The target is a DUF469 domain-containing protein from Piscirickettsiaceae.

Target sequence: MSIEQTTQRNRRLRKKLFVGEFTVHVFEVTLQLKEMSLESFEQFVDEFIDVIEENHLILGGSGDGTRQFRGIVASEKRYASATEEDRKTIEAWLKKQPQCDEATVGELVDMNDVF

Starting nanobody, numbered sequentially along the chain: EVQLVESGGGLVQAGDSLRLSCTASGRTRRRETMAWFRQAPGKEREFVSVIDTKFGITDYADSVRGRFSISADSAKNTVYLQMNSLKPEDTAVYYCAVALIPIFEPPVSESEFHHWGQGTQVTVSS

Co-folded model of the target and the binder:
Amino acid sequence: MSIEQTTQRNRRLRKKLFVGEFTVHVFEVTLQLKEMSLESFEQFVDEFIDVIEENHLILGGSGDGTRQFRGIVASEKRYASATEEDRKTIEAWLKKQPQCDEATVGELVDMNDVF
Amino acid sequence: EVQLVESGGGLVQAGDSLRLSCTASGRTRRRETMAWFRQAPGKEREFVSVIDTKFGITDYADSVRGRFSISADSAKNTVYLQMNSLKPEDTAVYYCAVALIPIFEPPVSESEFHHWGQGTQVTVSS
Repeated sequence: MSIEQTTQRNRRLRKKLFVGEFTVHVFEVTLQLKEMSLESFEQFVDEFIDVIEENHLILGGSGDGTRQFRGIVASEKRYASATEEDRKTIEAWLKKQPQCDEATVGELVDMNDVF
Repeated sequence: EVQLVESGGGLVQAGDSLRLSCTASGRTRRRETMAWFRQAPGKEREFVSVIDTKFGITDYADSVRGRFSISADSAKNTVYLQMNSLKPEDTAVYYCAVALIPIFEPPVSESEFHHWGQGTQVTVSS
């Protein structure tokens, strides 16, 4: 029951960002992180979100503590898509981070197809 | 260090309302996701409600949808759970929790939350 509500939460986010238009492009990020303290994880997340916001993007996702993270990156601007340049910028930043054992940045996809 | 303090629990009758509060102290992150979980005696802790404090996006477990309402007051670093039409089945310890990463992709599980409060007891008698 609660798992079947997955699409509803993201529909409200899509509606908030895209009222009048439901076709925008986003990309996925999947990270496998090194073992670290909670405090180090907080610092990494702060830095990651800072980079996301500096590029006028937003990040939302899910994780299982401090080892794995799966997220969606979207434009912070209403009715706007994330771009290939945004994808490459975030990918380049992630690949320089020593906290990441693996970083996978997906292709641009229609937000309606991600869930 | 983020510390979470719940308040507002108590003993009430079926059909009554209560409002729970959860106040965060210490360093507050811009993109917090805050949630309520509850645990009834002899049962596993279960998700109740969640709010993304930046966008105000909310969600609810089916068992409380339409009766409970989550809201936030960012100026006070406080999240509220308004519980209306309470039933004996709502009897539980209610926990506030914070996730360090914004969560808008289900499912919402306990492992996504890094800081937890001590809980507040809600008892609903017939």

All structures and binding effects described here are computed, and none has been measured.

## Trial 1: V50L and D59H

When V50L and D59H are introduced into the starting nanobody, predicted binding is weakened. In CDR2, Val50 has no steady target contact, whereas Asp59 lies against the target's Arg9 and forms a salt bridge with its Arg12. The variant has no reliable pose. Losing an acid beside these arginines is a plausible cause, though the swaps are not tested separately.

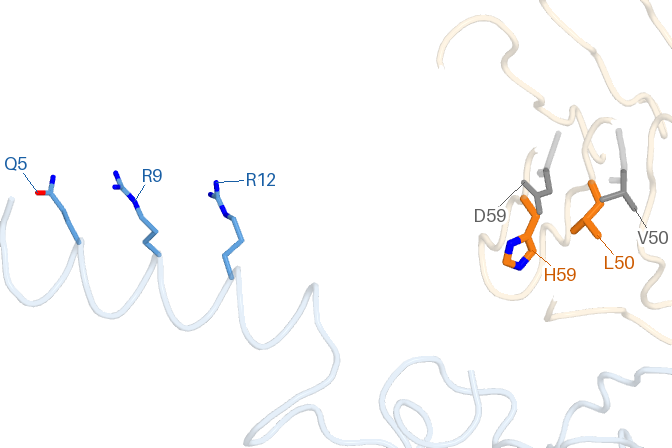
D59H and V50L near target Gln5, Arg9 and Arg12, with old side chains gray, new ones orange and target residues blue. Each close-up shows one of several predicted models, with close polar atoms joined by dashes; the text counts only contacts that most of the models share.

## Trial 2: F55A and P106H

The F55A/P106H variant is predicted to bind worse. Phe55 in CDR2 rests on the target's Lys16 and Ile58 and hydrogen-bonds to Lys16 through its backbone, while Pro106 in CDR3 meets target Thr6 and Arg9. The variant cannot be placed with confidence. Alanine removes a broad packing surface and histidine brings bulk to a basic region, so either could be responsible.

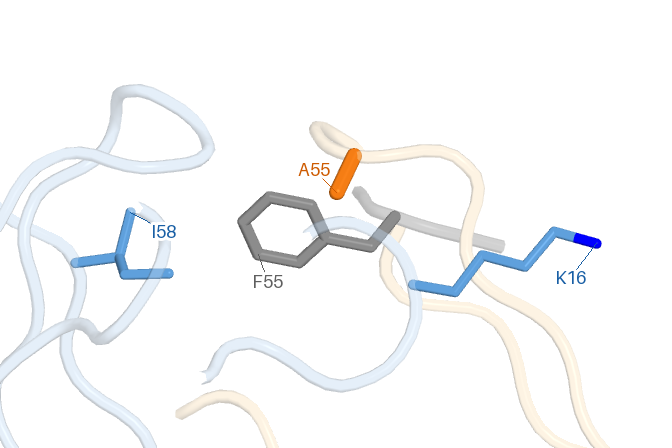
F55A beside target Lys16 and Ile58.

## Trial 3: I103V and F104Y

The I103V/F104Y variant shows essentially unchanged predicted binding. In CDR3, Ile103 only grazes the target, and Val103 makes a backbone hydrogen bond to target Arg12. Phe104 lies on the target's Leu13, Gly60 and Ile72; tyrosine keeps Leu13 and Gly60 but exchanges Ile72 for Arg12. These conservative swaps appear to balance out, and the starting nanobody remains the parent sequence.

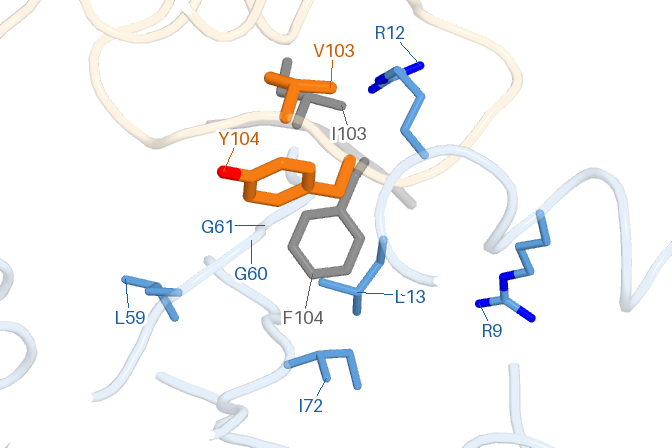
F104Y and I103V near target Arg12, Leu13, Gly60 and Ile72.

## Trial 4: F104D

Under F104D, predicted affinity moves upward. The ring's packing on target Leu13, Gly60 and Ile72 gives way to an aspartate that lies against target Arg12 and forms backbone-to-backbone hydrogen bonds with Arg11 and Gly61. The binder's Pro102 and Ile103 also settle onto target Leu59 and Ser62, respectively, although His115 loses its hydrogen bond to target Glu42. A small acid probably suits the arginine-rich surroundings and lets the backbones pair. F104D enters the parent sequence.

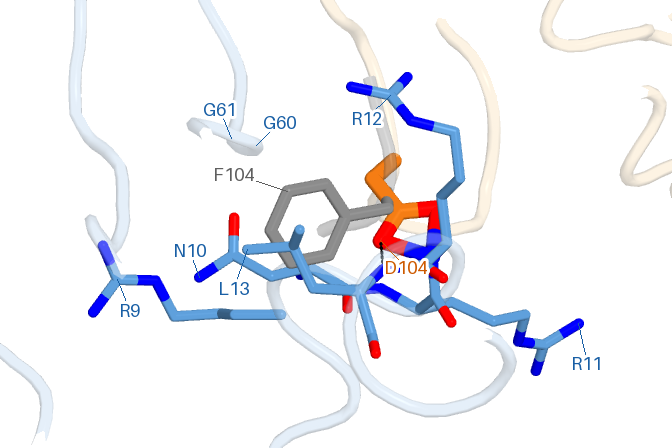
F104D among target Arg11, Arg12, Leu13, Gly60 and Gly61.

## Trial 5: R29Y

When R29Y is introduced into the parent sequence, predicted binding is greatly weakened. Arg29 in CDR1 forms salt bridges with Asp46 and Asp50 on an acidic target helix. With tyrosine, no dependable pose emerges. The ring offers bulk but no positive charge, which suggests that this pairing helps anchor the nanobody.

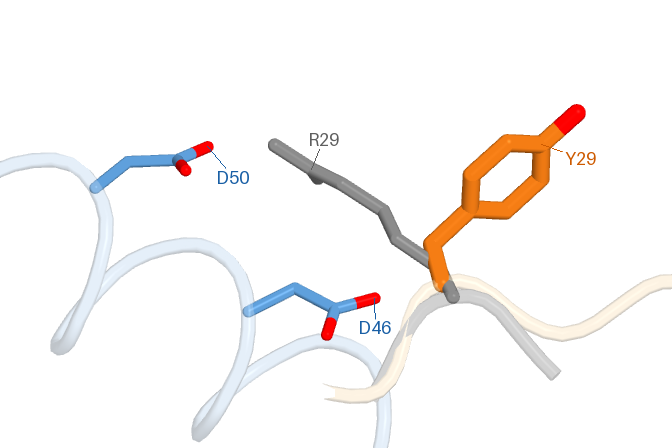
R29Y, laid onto the earlier design's pose, beside target Asp46 and Asp50.

## Trial 6: D52N and D104P

The D52N/D104P variant is expected to bind worse. Binder position 52 has no steady contact with either side chain. Pro104 merely brushes target Gly61, forfeiting the aspartate's backbone hydrogen bonds. The pose shifts, and the binder's Pro102 also loses its bond to Gly61. Proline has neither a backbone NH nor a charge, making it the likelier cause.

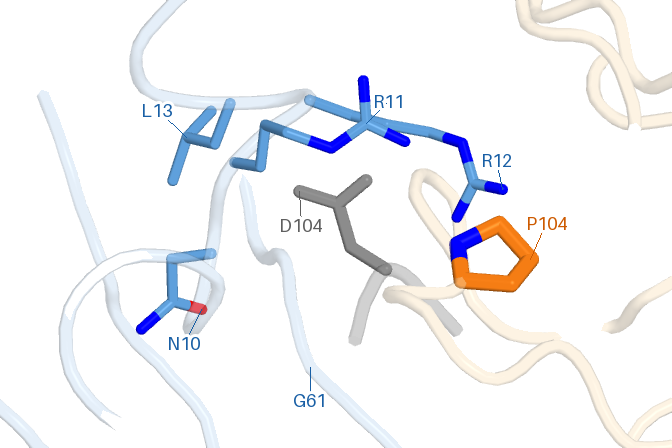
D104P near target Arg11, Arg12 and Gly61.

## Trial 7: P106D and S109R

The P106D/S109R variant shows better predicted binding. In the parent, Pro106 simply rests on target Arg11. Aspartate forms a salt bridge with that arginine and pairs its backbone with target Gln8. Ser109 has no steady contact, and Arg109 only skims target Ser62 and Gly63. Nearby, the binder's Asp104 gains a backbone bond with target Asn10, and Glu105 a salt bridge with target Arg70. The contacts point toward Asp106, but its contribution is not isolated. Both swaps are carried forward.

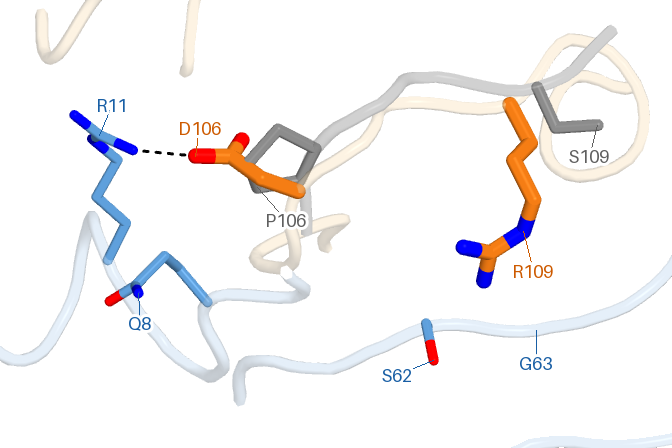
P106D and S109R near target Gln8, Arg11, Ser62 and Gly63.

## Trial 8: R30H and P102R

Under R30H and P102R, computed affinity moves downward. His30 gives up the arginine's salt bridge to target Glu53. Arg102 retains the backbone bond with target Gly61 but trades proline's packing on Ile49 and Leu59 for Ile58. The binder's Ile101 also leaves target Phe41. A long, charged side chain may fit this nonpolar patch poorly, although both swaps remove contacts.

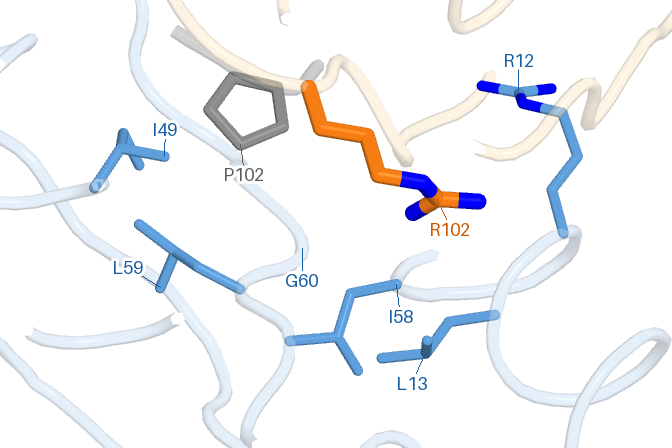
P102R near target Ile49, Ile58 and Leu59.

## Trial 9: D52L

When D52L is introduced, predicted binding is left essentially unchanged. In the current parent, Asp52 forms a salt bridge with target Arg12, whereas leucine makes no lasting contact. CDR1 also exchanges some salt bridges for packing. The bridge from Asp52 seems dispensable, perhaps because other binder acids lie near Arg12. The parent sequence stays.

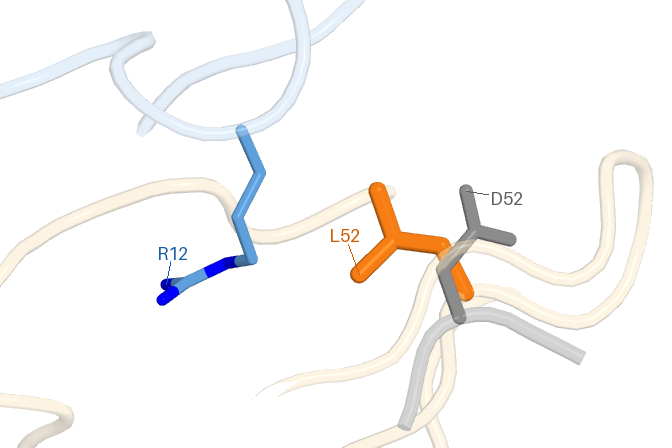
D52L beside target Arg12.

## Trial 10: E105L and E112D

The E105L/E112D variant is predicted to bind less well. Glu105 hydrogen-bonds to target Ser62 and forms a salt bridge with Arg70; leucine can do neither and lies against target Arg12 instead. Asp112 preserves the glutamate's contact with Ser62 and adds a hydrogen bond to the target's Gly63 backbone. The lost polar contacts at position 105 are the more likely explanation.

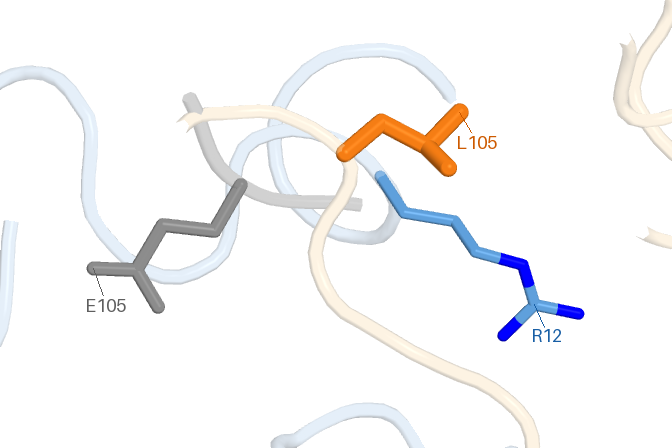
E105L beside target Arg12, with the old binder laid onto the new pose.

## Trial 11: R31Y and I103D

The R31Y/I103D variant shows much poorer predicted binding. Arg31 forms salt bridges with target Asp50 and Glu53 and rests on Ile49, while tyrosine finds no steady partner. The backbone hydrogen bond from binder position 103 moves from target Arg12 to Arg11, and Pro102 loses target Leu59 and Gly61. The binder's Glu32 also ends up near the like-charged target Glu53. Both CDR1 and CDR3 are disturbed, so neither swap can be singled out.

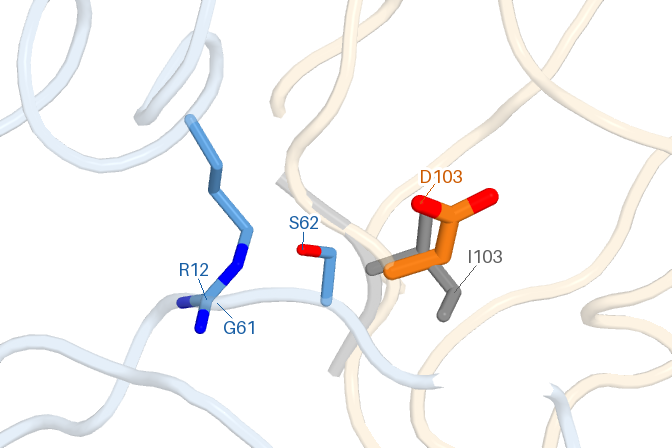
I103D near target Arg12, Gly61 and Ser62.

## Trial 12: D52G

Under D52G, predicted affinity hardly moves. Glycine loses the salt bridge and has only marginal contact with target Arg12, while the CDR1 arginines reshuffle their partners. Since leucine gives the same outcome, binder position 52 appears tolerant of both size and lost charge. The swap is not retained.

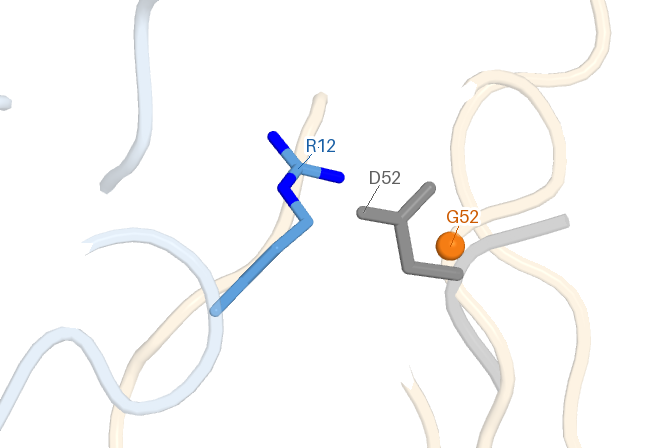
D52G beside target Arg12.

## Trial 13: R30H and T58D

When R30H and T58D are introduced, predicted binding is improved. His30 again loses the salt bridge to target Glu53. In CDR2, Thr58 lightly touches target Lys15, and Asp58 is only loosely in contact with Lys15 and Arg12. Elsewhere, the binder's Leu100 gains target Leu38 and Glu112 bonds to the target's Gly63 backbone, while other contacts lapse. The contacts do not clearly explain the gain, though longer-range attraction to the basic helix may help. Both swaps join the parent sequence.

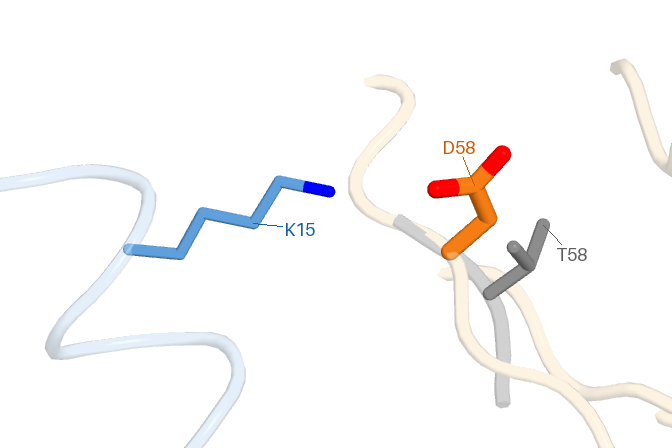
T58D beside target Lys15.

## Trial 14: D104I and V108I

The D104I/V108I variant is expected to bind far worse. By now, Asp104 forms a salt bridge with target Arg12, hydrogen-bonds to the backbone of Arg11, Arg12 and Leu13, and pairs its own backbone with Asn10 and Gly61. Of these bonds, isoleucine keeps only the one with Gly61, and it packs much as the original phenylalanine does. Binder position 108 merely moves into firmer contact with Arg12. Nonpolar packing at 104 apparently cannot replace the polar network, though the swap is not tested alone.

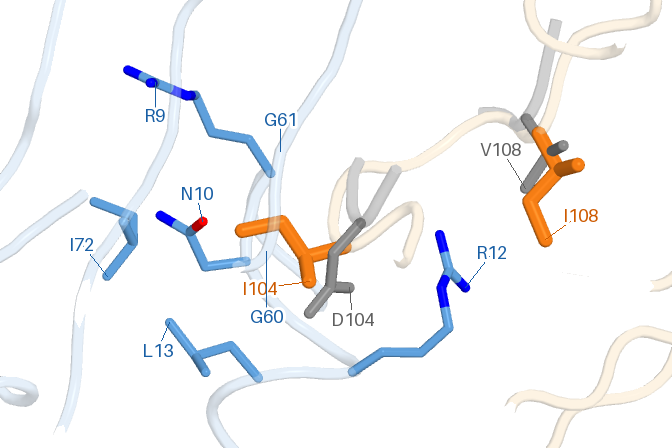
D104I and V108I near target Asn10, Arg12, Leu13, Gly61 and Ile72.

## Trial 15: P107T

The P107T variant shows poorer predicted binding. Pro107 only brushes the target's Gln5, Thr6 and Thr7, and threonine has no steady contact. Yet the binder's Glu105 loses its salt bridge to target Arg70, and Asp106 its backbone bond with target Gln8. Proline's rigidity probably holds these neighbors in position.

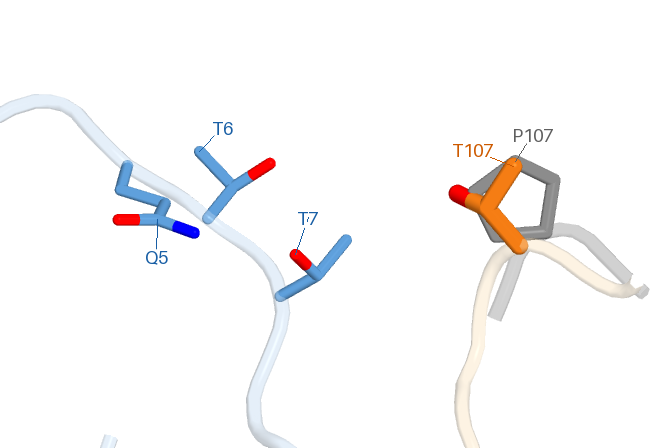
P107T near target Gln5, Thr6 and Thr7.

## Trial 16: I101V and S111G

Under I101V and S111G, modelled affinity moves downward. Val101 keeps isoleucine's contacts with target Val45 and Phe69 and adds Phe41, while Gly111 drops serine's faint contact with target Gly65. These local changes explain little. However, the binder's Ile103 loses target Arg12 and Ser62, and Glu105 loses target Arg70, possibly because CDR3 is looser or seated differently.

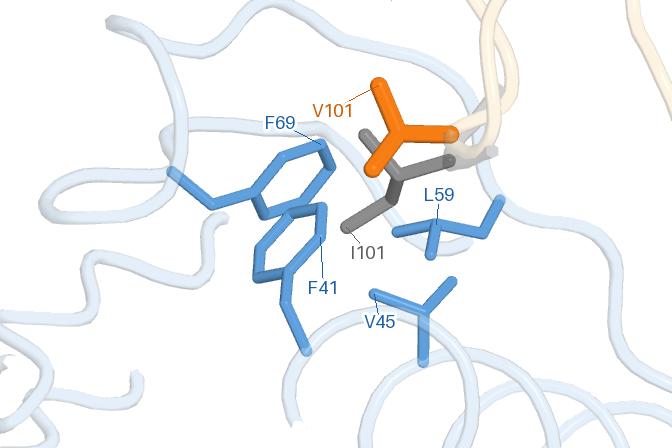
I101V among target Phe41, Val45, Leu59 and Phe69.

## Trial 17: R29Q and H115V

When R29Q and H115V are introduced, predicted binding is greatly weakened. In the parent, Arg29 bridges target Asp46 and Asp50, and His115 rests on target Leu38. The variant yields no trustworthy pose. Glutamine, like tyrosine, lacks the positive charge, so the result is consistent with a need for it at position 29, although H115V may contribute.

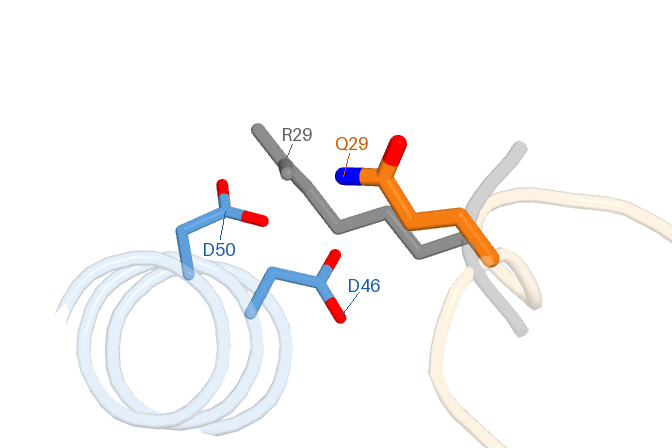
R29Q near target Asp46 and Asp50.

## The resulting design

The best design comes from trial 13 and carries R30H, T58D, F104D, P106D and S109R. It is predicted to bind far better than the starting nanobody, with moderate confidence in the modelled interface.

Final sequence: EVQLVESGGGLVQAGDSLRLSCTASGRTRHRETMAWFRQAPGKEREFVSVIDTKFGIDDYADSVRGRFSISADSAKNTVYLQMNSLKPEDTAVYYCAVALIPIDEDPVRESEFHHWGQGTQVTVSS

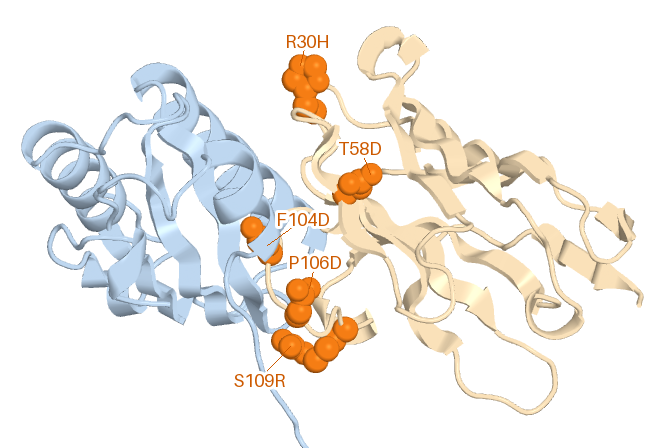
The whole final complex, with the target pale blue, the binder pale orange and the side chains that differ from the start as orange spheres.

## What the target wants

The predictions favor a binder that complements two oppositely charged regions. The target's basic segment around Arg11 and Arg12 suits acids, most clearly binder Asp104, supported by Asp59 and Asp106, while Glu105 meets target Arg70. The acidic helix bearing Glu42, Asp46, Asp50 and Glu53 suits positive side chains, above all binder Arg29, alongside Arg27, Lys54 and probably Arg31.

Nonpolar contacts complete the modelled interface. Binder Leu100, Ile101 and Pro102 cover target Phe41, Val45, Ile49, Leu59 and Phe69, and Phe55 lies on target Lys16 and Ile58. Backbone bonds from positions 102 and 104 hold CDR3 to target Gly61, and Pro107 appears to maintain the loop's shape.

Binder position 52 tolerates change, and position 30 can do without arginine, at least alongside T58D. The predictions argue against removing the charge at 29 or replacing Pro107 with threonine and, less directly, against nonpolar side chains at 104 or 105, arginine at 102, and tyrosine at 31 combined with aspartate at 103.